Target, a DUF1877 domain-containing protein: MGIRYYAYAFKADQAEQATADPASALSDDPFADAWGLEPGVDAGPATGVQRLSESDMLYLDKAWRHLQRVTAPVSGEPKRPAHRMFEGEPGWYGRPVERTLAPETMPEIAADLALLIDEDVADHVRSKPCFGDPDGEVDYVLDYLARAREFVAGLVETGRGMVYLIG

Starting design, a 79-residue minibinder: MSEFYREMVEGFFRRAGRGESPQALIEYLKDRVERGKPSVKEQYLVFKELYERVKYDPELDEVVDEGNKAAMKAAREAR

Here is the predicted structure of the unmutated complex.
Amino acid sequence: MGIRYYAYAFKADQAEQATADPASALSDDPFADAWGLEPGVDAGPATGVQRLSESDMLYLDKAWRHLQRVTAPVSGEPKRPAHRMFEGEPGWYGRPVERTLAPETMPEIAADLALLIDEDVADHVRSKPCFGDPDGEVDYVLDYLARAREFVAGLVETGRGMVYLIG
Amino acid sequence: MSEFYREMVEGFFRRAGRGESPQALIEYLKDRVERGKPSVKEQYLVFKELYERVKYDPELDEVVDEGNKAAMKAAREAR
């Protein structure tokens, strides 16, 4: 199974636990969550029931690699805040990336995500080989970028942090 | 396990075993979802199984990726 991005919100009063043990904020079956199933719950109606709201969980599929590269540090410049939610290289160690971002960091990440220029992201995506249609790949990445913006803005509004998993 | 799930998974590998092109396999996955209108749980189970069985085949993993992307998009839009 290819490497995918999952993120889970945690409340401010859980920040110490999430920092000490990022796995405590993660699901046992993130792929089920991405499909809208709760782990261990019997089948509900197929498309009519969501187990986690979009405010509680972000799924970026494989679009995370494009977003990581677009936000990557430029030599001689400070790391941009949005890159913090895409950091990590799971293939180097054969282990997933699990990382906690405190509630206090979310406002600057949200602001920086809003500053990304969609056409710059599209240009980056077009510069890479893709299996299917390049314009379809651009739409795919931009759709997930919009979801990331919404998710992080929601964290800011509710004073929550996140743990993300790349694996 | 539903009959739809088993038929879709077994059909995929039968077609792959016959040497059908990656594009044909992607269209098979999309067509089965569109025509069969499987539940979210059925789709999760299908793609979970497909991923497990193709995990050492990079070309088929990409095919399954395209099928999964299309199915998830369709499921979200139906809401």

The site on the target includes a hydrophobic patch around Phe31 and Trp35, the charged residues Arg4, Lys62 and Glu137, and a loop bearing Phe131. The binder meets it mainly with helices 3 and 4. All structures and binding outcomes described here come from computation, and none from experiment.

The P22A/K41E mutant is built from the starting design and is predicted to bind neither more strongly nor more weakly. Binder residue 22 only grazes target Phe131, and residue 41 only grazes target Leu37, before and after the edits. Such peripheral positions probably have little to lose. The edits are not kept.

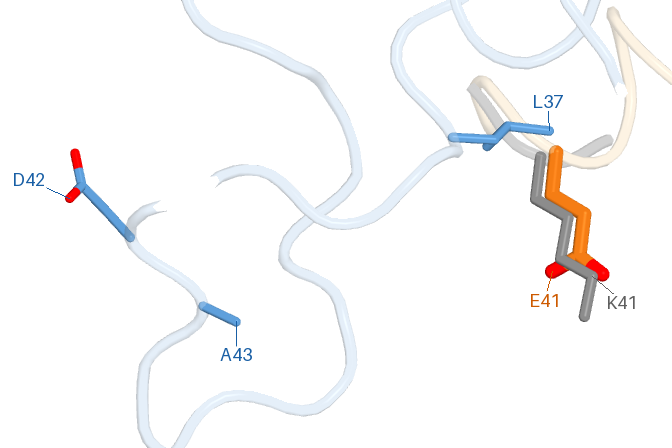
K41E near target Leu37, Asp42 and Ala43, with the old side chain gray, the new one orange and target residues blue. In every panel, a dashed line is a polar contact in that particular model; the text goes by what most predictions agree on, which may be fewer bonds.

For F47V with Y51G, the predicted outcome is essentially unchanged affinity. Like the phenylalanine it replaces, binder Val47 lies against target Phe31 and Trp35. Binder Gly51 gives up the tyrosine's packing and its hydrogen bond to target Arg4, but forms a backbone hydrogen bond with target Met1. New contacts from binder Ala75 and Arg79 may help offset the losses. The starting design stays.

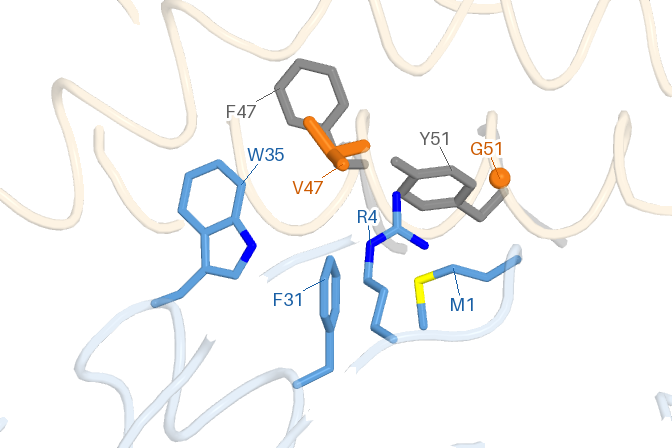
F47V and Y51G with target Met1, Arg4, Phe31 and Trp35.

The modeled complex suggests that K69R tightens binding. Either side chain on the binder forms a salt bridge with target Glu137 and rests on Tyr140, as suits a long, positive residue beside an acid and an aromatic ring. The unchanged contacts do not explain the gain. This mutant becomes the best design so far.

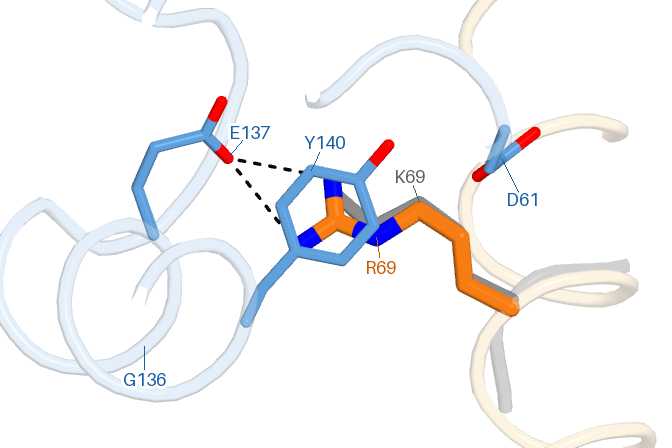
K69R with target Asp61, Gly136, Glu137 and Tyr140.

The K41Q/R76Q mutant is predicted to be a much weaker binder than the best design so far. Binder Arg76 makes a salt bridge with target Asp143 and lies along Arg147, whereas Gln76 finds no stable partner. The binder shifts, and its Val40 and Gln43 leave target Trp35. Because binder residue 41 stays peripheral, the lost arginine is the likelier cause, although it is not tested alone.

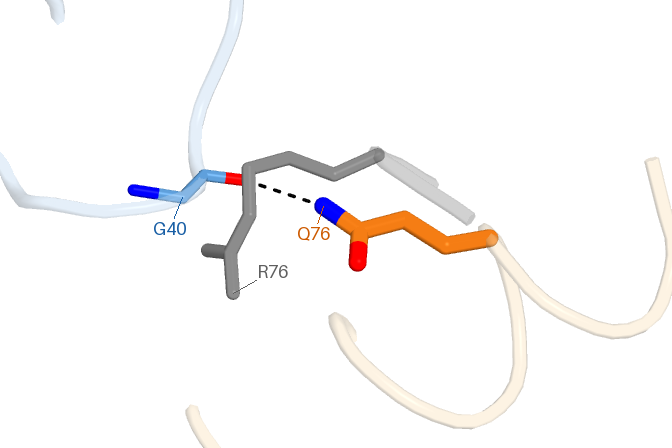
R76Q near target Gly40, with the old binder laid onto the new pose.

For D65K with R69M, the prediction is a large loss of affinity. Binder Asp65 pairs with both Arg4 and Lys62 of the target. Lys65 reverses that charge and pairs with target Glu137 instead, while binder Met69 keeps contact with target Tyr140 but cannot form a salt bridge. The pose moves, suggesting that the placement of these charges matters, though the two effects cannot be separated.

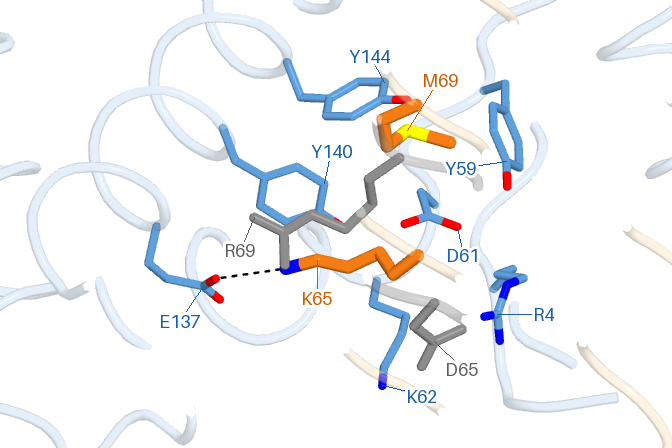
D65K and R69M with target Arg4, Tyr59, Asp61, Lys62, Glu137, Tyr140 and Tyr144.

Modeling indicates that Y44W greatly loosens binding. Binder Tyr44 hydrogen-bonds to target Asp29 and nestles against Phe31, Ala32, Trp35 and Leu37. With tryptophan, no reliable placement of the binder emerges. The larger ring, which also lacks the hydroxyl, probably fits this closely surrounded position poorly.

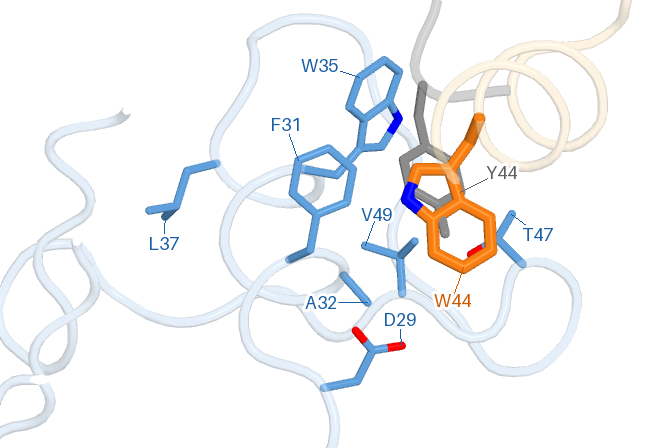
Y44W with target Asp29, Phe31, Ala32, Trp35, Leu37, Thr47 and Val49.

The A71L mutant is expected to bind about as well as the best design so far. Binder Ala71 sits against target Trp35, but the larger Leu71 only brushes it, while binder Ala75 gains contact with that ring. The added bulk apparently buys no net packing, and the edit is dropped.

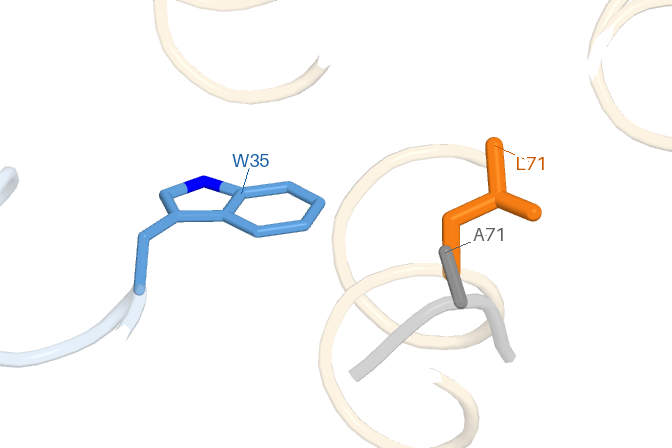
A71L beside target Trp35.

For N68L, the predicted outcome is a gain of affinity. Binder Asn68 touches target Phe31 and hydrogen-bonds to Trp35. Leu68 gives up that bond and packs against both rings, so a nonpolar side chain of similar size seems better suited to this aromatic patch. N68L joins K69R in the best design so far.

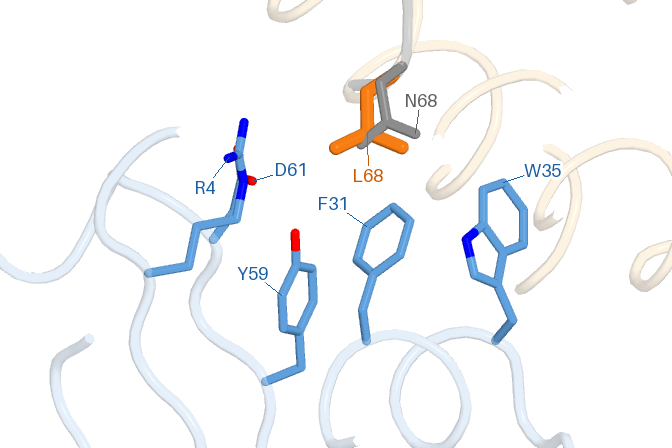
N68L with target Arg4, Phe31, Trp35, Tyr59 and Asp61.

In the modeled complex, F47I loosens binding sharply. Binder Phe47 spans target Phe31 and Trp35, but Ile47 reaches only Trp35. The pose shifts, and binder Tyr44 loses its hydrogen bond to target Asp29. Valine kept both ring contacts and was tolerated earlier, alongside Y51G and before N68L, so touching both rings may matter more than being aromatic.

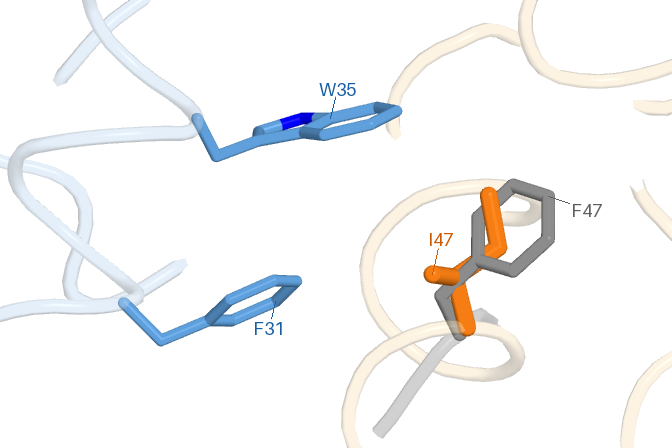
F47I with target Phe31 and Trp35.

The P22R mutant is predicted to be the weaker binder. Binder Arg22 makes fuller contact with target Phe131 than the proline does, so the contacts do not account for the loss. One possibility is that a long, charged side chain is costly to hold against this hydrophobic residue.

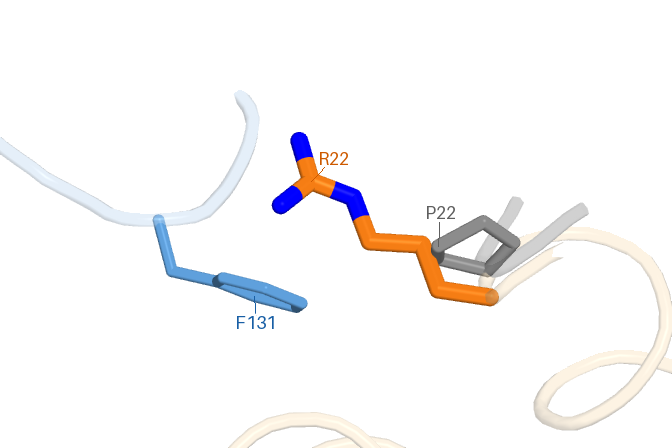
P22R beside target Phe131.

For E62Y, the computed outcome is a large drop in affinity. Binder Tyr62 keeps the glutamate's contact with target Phe131 and adds Gly132. However, the binder moves: its Phe47 leaves target Phe31, and its Arg69 loses the salt bridge to target Glu137. Accommodating the ring at the edge of the site appears to disturb more valuable contacts.

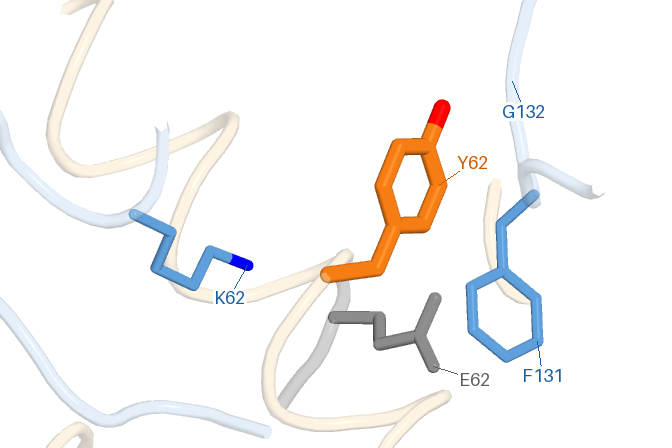
E62Y with target Lys62, Phe131 and Gly132.

The model suggests that L68Q greatly weakens binding. Binder Leu68 packs against target Phe31 and Trp35, whereas the glutamine mutant yields no dependable pose. Polarity alone is an incomplete explanation, since asparagine supported a pose here. A side chain that is both polar and longer may be too much for this space.

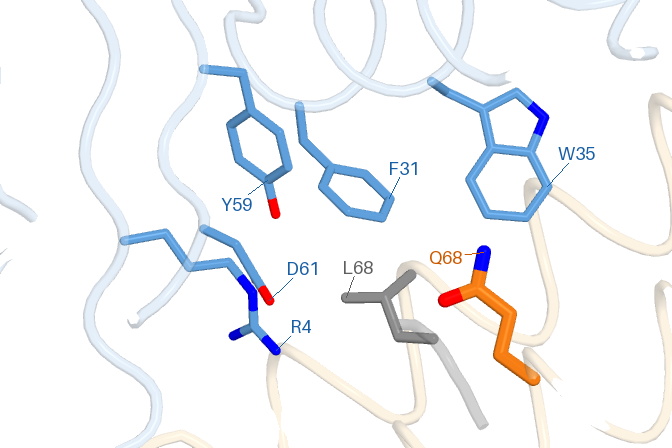
L68Q with target Arg4, Phe31, Trp35, Tyr59 and Asp61.

The K41E/M72R mutant is predicted to bind far more weakly than the best design so far. Binder Met72 lies against target Ala34, Trp35 and Tyr59. Arg72 abandons them for a salt bridge with target Glu38, and the pose shifts. K41E was tolerated in an earlier pairing and remains peripheral, which points to the charge at binder position 72 as the probable cause.

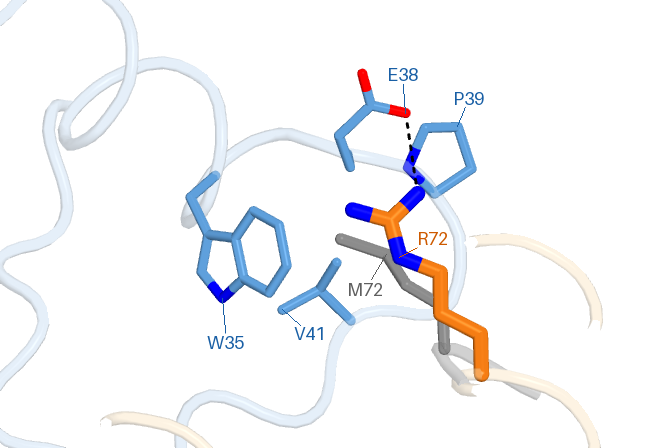
M72R with target Trp35, Glu38, Pro39 and Val41, the old binder laid onto the new pose.

For L68W with M72W, the predicted outcome is a steep loss of affinity. Both new binder rings touch target Trp35, but Trp68 loses target Phe31, and Trp72 trades target Ala34 and Tyr59 for Val41. The binder is displaced, and its Phe47 also leaves target Phe31. Together, the tryptophans seem too bulky for the patch.

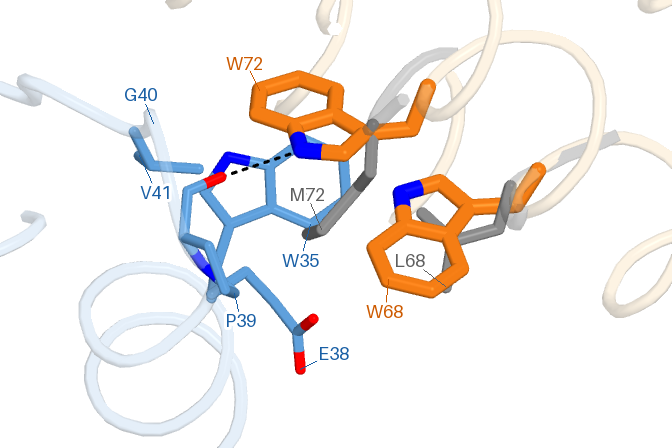
L68W and M72W with target Trp35, Glu38, Pro39, Gly40 and Val41, the old binder laid onto the new pose.

The modeled complex suggests that D61E with R69K tightens binding. Binder Asp61 has a salt bridge with target Lys62, while Glu61 only skims target Met1, Gly2 and Lys62. Binder residue 69 returns to lysine and keeps its contacts with target Glu137 and Tyr140. The contacts do not explain the gain, and neither edit can be credited alone, particularly as arginine was preferred earlier. Both are kept.

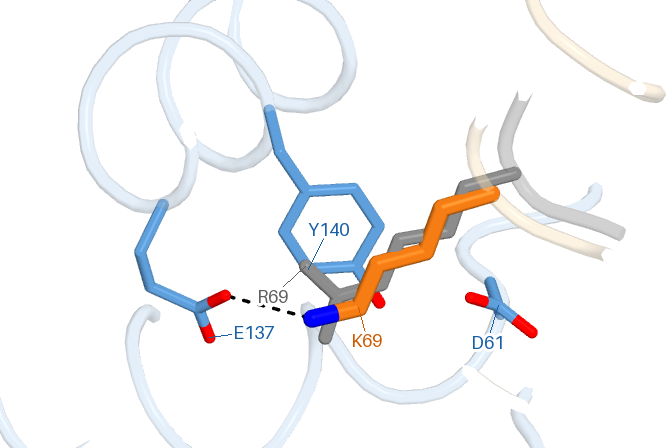
R69K with target Asp61, Glu137 and Tyr140.

This mutant is the best design overall, differing from the start only by D61E and N68L. It has a confidently modeled interface and is predicted to bind far better than the starting design.

Final design: MSEFYREMVEGFFRRAGRGESPQALIEYLKDRVERGKPSVKEQYLVFKELYERVKYDPELEEVVDEGLKAAMKAAREAR

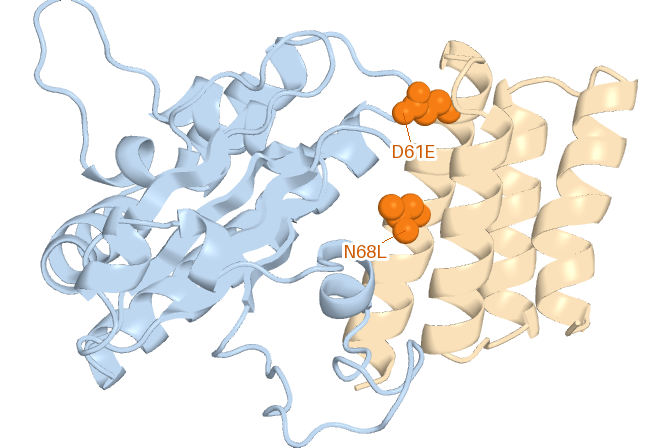
The final complex, with the target pale blue, the binder pale orange and the side chains that differ from the start as orange spheres.

The predictions favor a closely fitted hydrophobic cover for target Phe31 and Trp35, supplied by binder Tyr44, Phe47, Leu68 and Met72. Position 44 suits a tyrosine that also reaches target Asp29, position 47 a side chain touching both rings, and positions 68 and 72 nonpolar residues of moderate size. Around this core, they favor keeping binder Asp65 facing target Arg4 and Lys62, lysine or arginine at 69 facing target Glu137, and Arg76 near target Tyr144. The best design also pairs binder Glu61 with Lys69. The predictions disfavor tryptophan in the core, isoleucine at 47, long polar or charged residues at 68 and 72, and Arg22 or Tyr62 beside target Phe131, where extra contact comes with weaker computed binding.